# Side-chain changes in a nanobody against a HicA family toxin

A helical leucine, its hydrophobic side chain set among charged and polar neighbours, lay at the centre of the site studied here. The target was a HicA family addiction module toxin from Cyanobacteriota, and the binder was a 123-residue nanobody. All structures, and all gains, losses and ties in binding, were computed rather than measured.

Target sequence: MPKKVRELKSILKQAGFTHKPAKGSHSKWKHPKLSTSIIIAGKDGDDAKSYLEKEVNEALEELNKIEQEEREEQEKKQE

Starting nanobody: QVQLVESGGALVQPGGSLRLSCAASGFTSGISIMRWYRQAPGKEREWVAGIIIRYNFASYEDSVKGRFTISRDDARNTVYLQMNSLKPEDTAVYYCAARVSRSRYGGYSYDYWGQGTQVTVSS

The predicted pose of the binder on its target:
Amino acid sequence: MPKKVRELKSILKQAGFTHKPAKGSHSKWKHPKLSTSIIIAGKDGDDAKSYLEKEVNEALEELNKIEQEEREEQEKKQE
Amino acid sequence: QVQLVESGGALVQPGGSLRLSCAASGFTSGISIMRWYRQAPGKEREWVAGIIIRYNFASYEDSVKGRFTISRDDARNTVYLQMNSLKPEDTAVYYCAARVSRSRYGGYSYDYWGQGTQVTVSS
């Protein structure tokens, strides 16, 4: 079942991404811990294209890995 | 000890539905990603679907998108795979896998695997 564009935006926002307007109706989404950004096009009610869902998934997996490593580093210092 | 147990595999007719369960036990913390894989006879194991727990973000292999859905029951520490509109090519052993915290399990992230549950789609 394809996700809506608004669902991807909501998940990115909850994960700590920020966004700004880009060319046209596009928005550019960034996270301070990630070097790459995500460009989201389309209306909030549109179904997200497969490439966008994959791009968001990859970004969230990378962010999850980085944040887990940070938590583990903090636990190590406290021990 | 960390353990994953799949259940729900069965023989069904084409067009039928099944719900697989992946029950996790012994995980006190650190499960970050739950994934479903499948392996058909004579084929390599392939990724089917996954969920990033922290973000409640589910993703699917293209051939199952729209037919399969991951869901969670946090009270039961269980992830489900709802499989609808099943086809003969979905016949496989289905495995769940969990990614856990690196520091707790030797400094690297490890995928823990269940034993698998057989799904057979045949008329």
């Amino acid at each position: 079942m394809p996700k809506k564009v608004r669902e991807l935006k909501s998940i990115l926002k909850q994960a700590g991404f920020t966004h700004k307007p880009a060319k046209g109706s596009h928005s550019k989404w960034k996270h301070p811990k990630l070097s790459t950004s995500i460009i989201i096009a389309g209306k909030d009610g549109d179904d997200a294209k497969s490439y966008l869902e994959k791009e968001v998934n990859e970004a969230l997996e990378e962010l999850n890995k980085i944040e887990q490593e940070e938590r583990e580093e903090q636990e190590k210092k406290q021990e | 000890q960390v353990q994953l147990v799949e259940s729900g595999g069965a023989l069904v007719q084409p067009g039928g539905s099944l719900r697989l369960s992946c029950a996790a036990s012994g995980f006190t913390s650190g499960i970050s990603i739950m994934r479903w894989y499948r392996q058909a006879p004579g084929k390599e194991r392939e990724w089917v679907a996954g969920i990033i727990i922290r973000y409640n973000f589910a993703s699917y292999e293209d051939s199952v998108k729209g037919r399969f859905t991951i869901s969670r029951d946090d009270a039961r520490n269980t992830v489900y795979l709802q499989m609808n509109s099943l086809k003969p090519e979905d016949t496989a052993v289905y495995y769940c896998a969990a990614r856990v915290s690196r520091s707790r399990y030797g400094g690297y992230s490890y995928d823990y695997w269940g034993q698998g549950t057989q799904v057979t789609v045949s008329s």

Numbering ran sequentially along each chain. The leucine, target L60, met I52, Y55 and F57 of the binder's CDR2, while binder R35 and R54 formed salt bridges with target E61 and E67, respectively. Each variant was compared with the parent sequence, the best design up to that point.

## 1. S59Y

Of the starting sequence and the S59Y variant, the better predicted binder was the variant. The CDR2 serine had hydrogen-bonded to target N57, whereas tyrosine lay against target E53, K54 and N57. Covering more of the helix probably outweighed the lost bond and the lost packing of binder S103 on target E72. The change was carried forward.

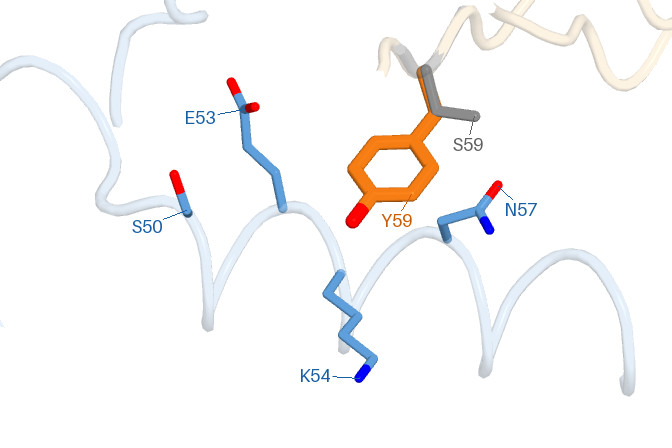
S59Y, with the old side chain in gray, the new one in orange, and target S50, E53, K54 and N57 in blue. In every panel, a dashed line is a polar contact in that particular model; the description keeps to bonds found in a majority of the models.

## 2. Y59D

With Y59D in place, predicted binding was far weaker than for the parent sequence, and no reliable pose emerged. Aspartate removed the ring that had covered target E53, K54 and N57, and its charge may have been repelled by E53.

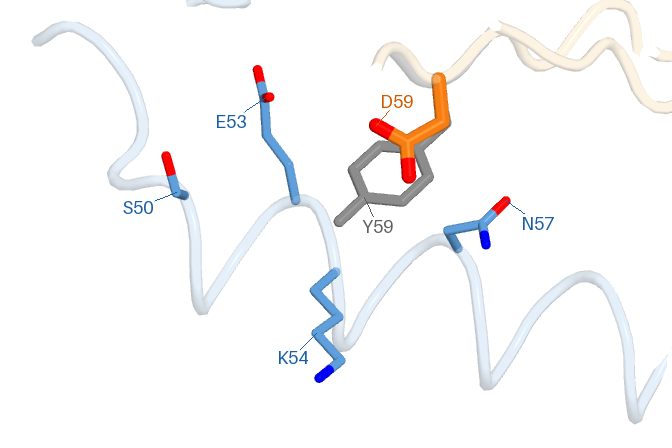
Y59D overlaid on the parent's pose, beside target E53, K54 and N57.

## 3. R54Y and Y105W

The computed verdict on R54Y with Y105W was a severely impaired binder. Binder Y54 only grazed target N64, and the salt bridge to target E67 was gone, as was the backbone hydrogen bond from binder A58 to target K3. Neither residue at CDR3 position 105 made steady contact, so position 54 was the likelier cause.

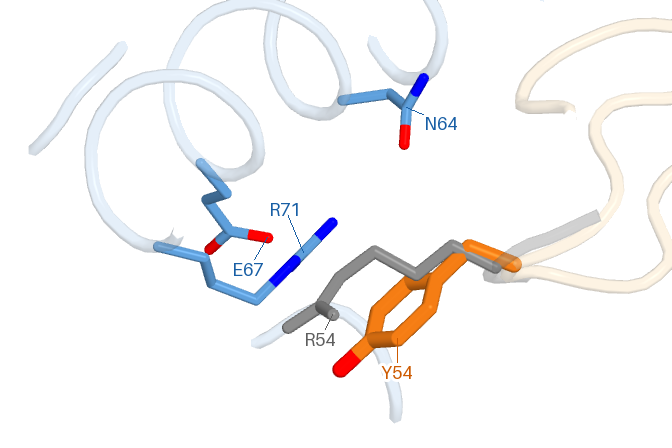
R54Y with target N64, E67 and R71.

## 4. F57H

F57H was predicted to make the nanobody bind far worse. The phenylalanine had nestled among target K3, L8, I11, V56, N57 and L60, but the variant could not be placed with confidence. The smaller, more polar histidine presumably suited this largely hydrophobic patch poorly.

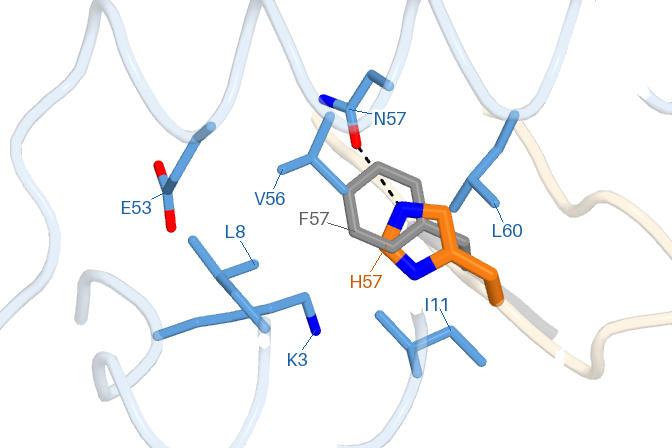
F57H among target K3, L8, I11, V56, N57 and L60.

## 5. R35K and Y105G

Between the parent sequence and the variant carrying R35K and Y105G, the prediction favored the parent. Lysine kept the CDR1 salt bridge to target E61, but the pose shifted. Despite some new contacts, binder Y55 lost its packing on target L63 and N64, and binder F57 left target V56. Either lysine's shorter reach or glycine's flexibility in CDR3 could have been responsible.

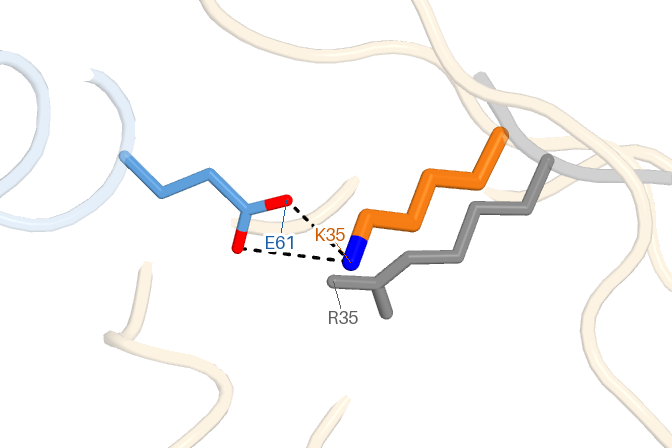
R35K beside target E61.

## 6. R54H and Y55I

With R54H and Y55I, modelled binding was much weaker, and the pose was uncertain. In the parent, both binder residues engaged target E67, and Y55 also rested on target A15, L60, L63 and N64. Losing charge pairing and aromatic packing together offered a plausible explanation, although their shares could not be separated.

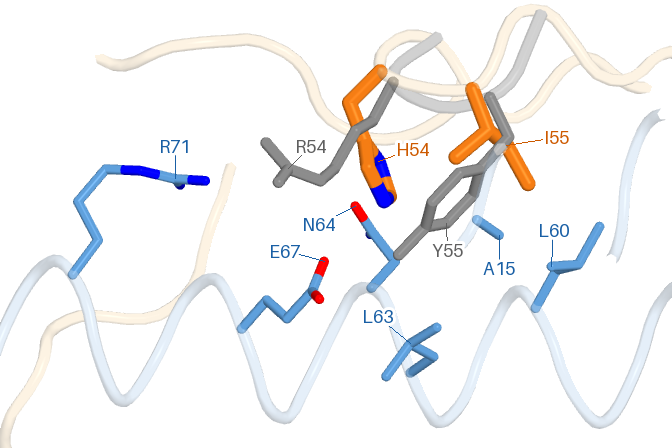
R54H and Y55I overlaid on the parent's pose, near target A15, L60, L63, N64, E67 and R71.

## 7. R35N and I52K

The R35N and I52K variant was judged a greatly impaired binder in the prediction, with no dependable pose. Asparagine could not replace the salt bridge to target E61, and lysine put a charge where isoleucine had packed against target L60, E61 and N64. Either change might have sufficed.

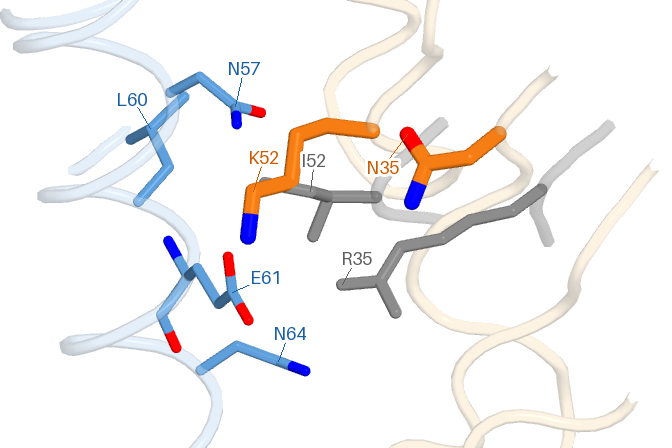
R35N and I52K with target N57, L60, E61 and N64.

## 8. Y59S and R104G

Together, Y59S and R104G made predicted binding worse. Serine regained its hydrogen bond to target N57 but no longer covered target E53 and K54. Because binder R104 had only brushed target E72, the missing ring was the likelier cause, in keeping with variant 1.

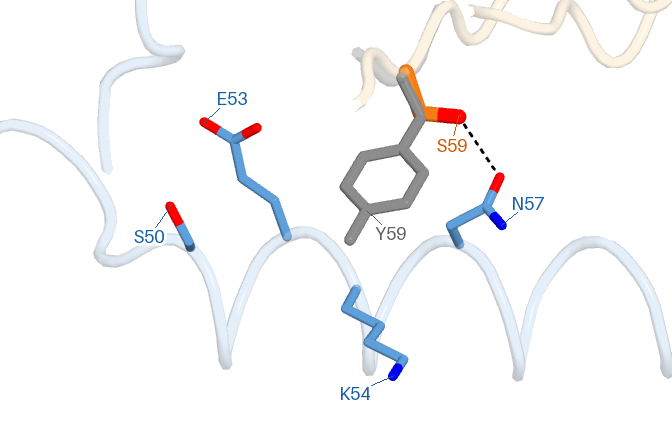
Y59S with target S50, E53, K54 and N57.

## 9. F57R and R104N

Set against the F57R and R104N variant, the parent sequence was by far the better predicted binder. The variant had no trustworthy pose. Binder R104 had been peripheral, so the loss probably came from bringing a charged side chain to target L8, I11, V56 and L60, where histidine had also fared badly.

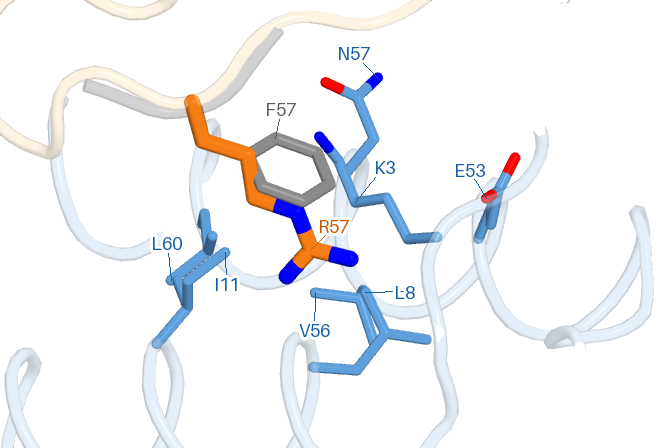
F57R overlaid on the parent's pose, among target K3, L8, I11, V56 and L60.

## 10. R54N

With R54N alone, computed binding was far weaker. Asparagine hydrogen-bonded to target N64, as did binder S32, but the salt bridge to target E67 disappeared and binder Y55 lost packing on target L63 and N64. Arginine thus appeared valuable despite the like charge of target R71 nearby.

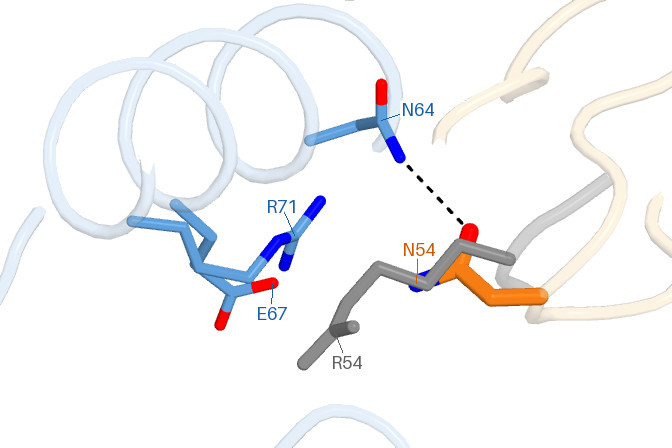
R54N with target N64, E67 and R71.

## 11. Y55H

The verdict on Y55H was a sharp fall in predicted binding, and no convincing pose was found. Although aromatic, histidine was probably too small and polar to replace tyrosine against target A15, L60 and L63.

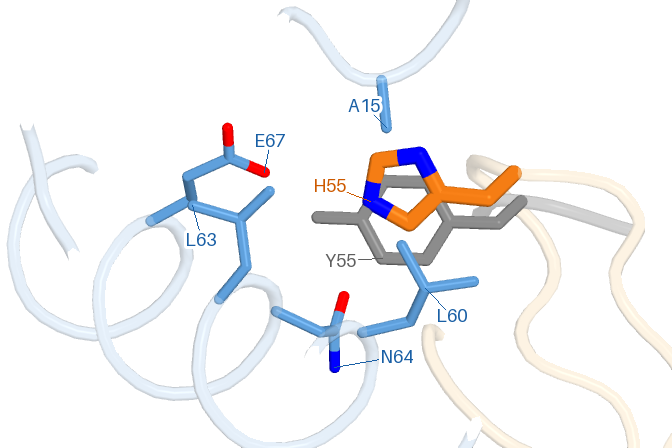
Y55H with target A15, L60, L63, N64 and E67.

## 12. Y55F and Y105W

Y55F with Y105W left predicted binding about the same, and neither change was adopted. Phenylalanine kept the packing on target A15, L60, L63 and N64 while giving up hydrogen bonds to target E67 and the N64 backbone. Binder W105 made no steady contact, and binder R102 gained a backbone hydrogen bond to target E72. The ring seemed to matter more than its hydroxyl.

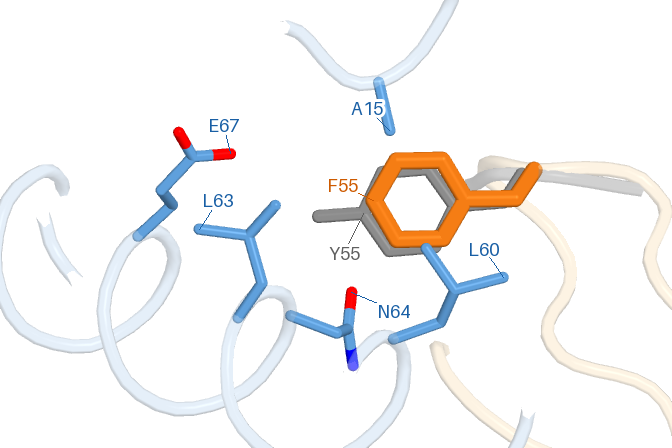
Y55F with target A15, L60, L63, N64 and E67.

## 13. I33R and Y55M

Of the parent sequence and the I33R and Y55M variant, the parent was expected to bind far better. The variant took a different pose: binder position 33 exchanged packing on target E61 for a salt bridge with E67, and binder M55 lay on target S10 and I11. The new charge, the missing ring or both may have displaced the nanobody.

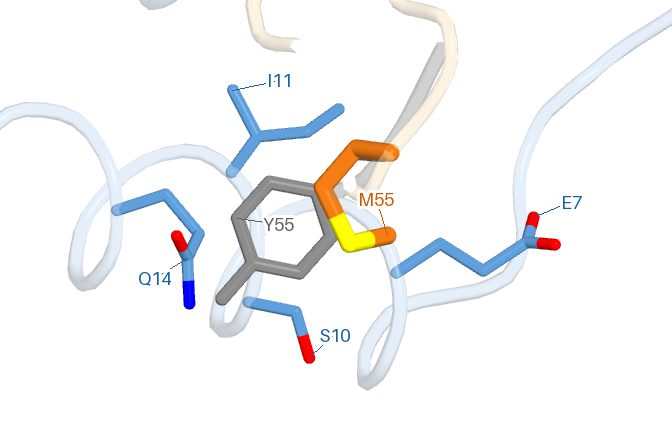
Y55M with the old binder laid onto the new pose, near target E7, S10, I11 and Q14.

## 14. R35Q and R104G

With R35Q and R104G in place, predicted binding fell far below the parent's, and the pose was unresolved. R104G had accompanied a milder loss in variant 8, which pointed to neutral glutamine's inability to form the salt bridge with target E61.

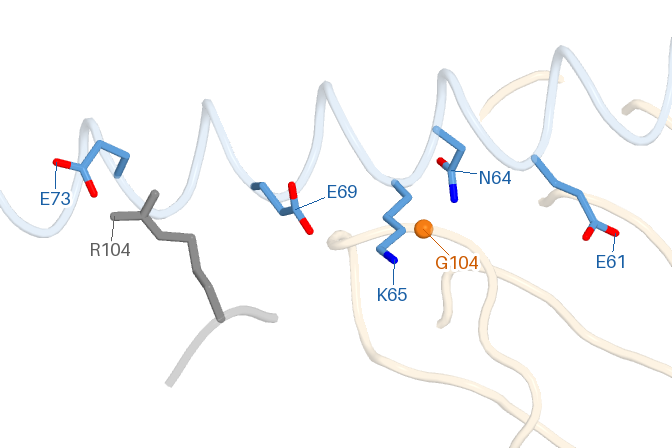
R104G overlaid on the parent's pose, with target E61, N64, K65, E69 and E73.

## 15. Y55L and S101A

Y55L with S101A was computed to be a badly impaired binder and lacked a reliable pose. Binder S101 had only skimmed target Q68 and E72, so suspicion fell on position 55. Leucine is hydrophobic, but its branched shape may not have reproduced a flat ring's fit against the target.

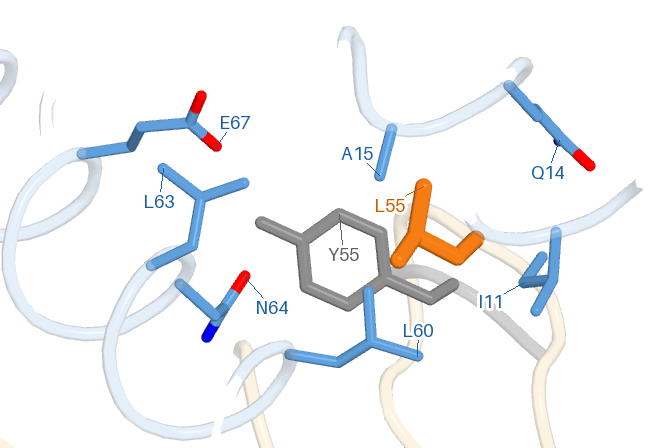
Y55L with target I11, Q14, A15, L60, L63, N64 and E67.

## 16. M34L and S103A

M34L and S103A made the nanobody a better predicted binder, and both were carried forward. In CDR3, alanine gave up serine's contact with target E69 and its side-chain hydrogen bond to target E72, but packed on E72 and kept the backbone bond to it. Binder R102 also gained a backbone hydrogen bond to that glutamate. CDR1 position 34 made no steady contact before or after, though an indirect contribution could not be excluded.

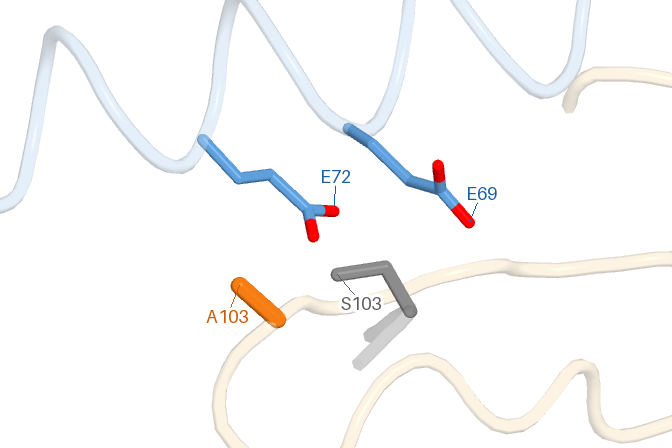
S103A beside target E69 and E72.

## 17. Y55L and G107Y

Compared with the Y55L and G107Y variant, the new parent sequence was much the better binder in the prediction. The variant could not be positioned reliably. Binder G107 had made no steady contact, and a second loss involving L55 strengthened the inference that the patch around target A15, L60 and L63 preferred a large ring.

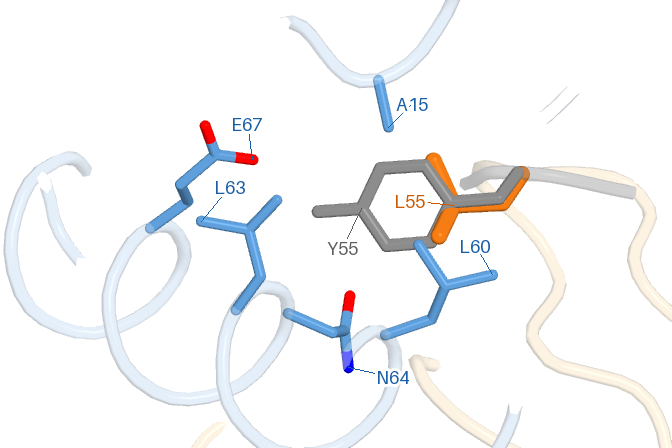
Y55L overlaid on the parent's pose, near target A15, L60, L63, N64 and E67.

## 18. A58P and Y59S

With A58P and Y59S, modelled binding was far weaker. Proline lost the backbone hydrogen bond to target K3, and serine again left target E53 and K54 uncovered. The loss exceeded that of variant 8, suggesting an added cost from proline's constrained backbone, although the parents differed.

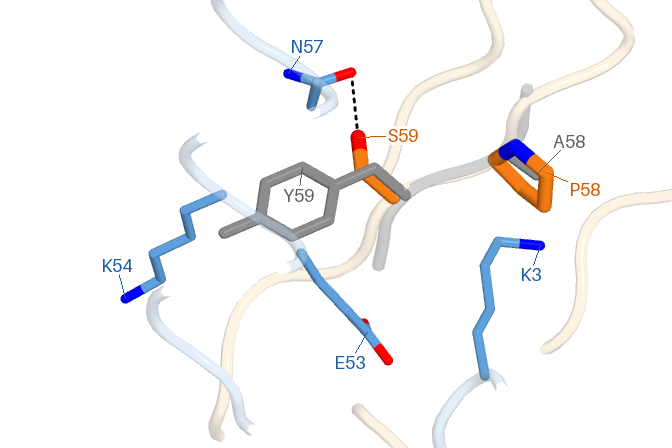
A58P and Y59S with target K3, E53, K54 and N57.

## 19. Y55F and D111E

The predicted verdict on Y55F with D111E was a greatly improved binder, and both changes were kept. Phenylalanine preserved the ring's packing without the hydrogen bond to target E67, while binder position 111 still made no steady contact. Binder S32 and the V100 backbone gained hydrogen bonds to target Q68, and binder R102 traded its backbone bond to target E72 for packing on E75. Since Y55F had been part of a neutral pair in variant 12, a CDR3 adjustment may have contributed, but neither change could be credited alone.

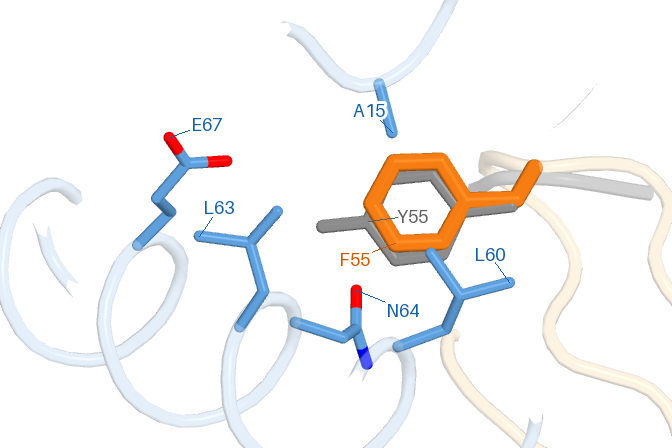
Y55F beside target A15, L60, L63, N64 and E67.

## What the predictions favored

The best design overall was variant 19, which carried M34L, Y55F, S59Y, S103A and D111E and was predicted to bind far better than the start, with a confidently modelled interface.

Final nanobody: QVQLVESGGALVQPGGSLRLSCAASGFTSGISILRWYRQAPGKEREWVAGIIIRFNFAYYEDSVKGRFTISRDDARNTVYLQMNSLKPEDTAVYYCAARVSRARYGGYSYEYWGQGTQVTVSS

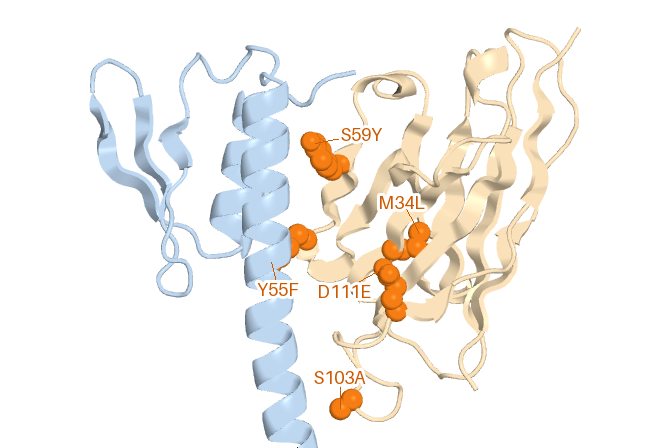
The final complex, with the target in pale blue, the binder in pale orange and the side chains that differ from the start as orange spheres.

The predictions favored an aromatic CDR2: phenylalanine at binder position 57 against target L8, I11, V56 and L60, phenylalanine or tyrosine at 55 against target A15, L60 and L63, and tyrosine at 59 along target E53, K54 and N57. Around these, they favored arginines at binder positions 35 and 54, paired with target E61 and E67. The best design also retained hydrophobic I52 and the A58 backbone bond to target K3, while its CDR3, with a small alanine at 103, followed the target helix from K65 to K76.

The changes to avoid in the binder were histidine at 55 or 57, serine or aspartate at 59, and loss of the arginine at 54. On the less direct evidence of paired changes, the predictions also disfavored aliphatic residues at 55, positive charges at 33, 52 or 57, proline at 58, and replacement of R35, even by lysine.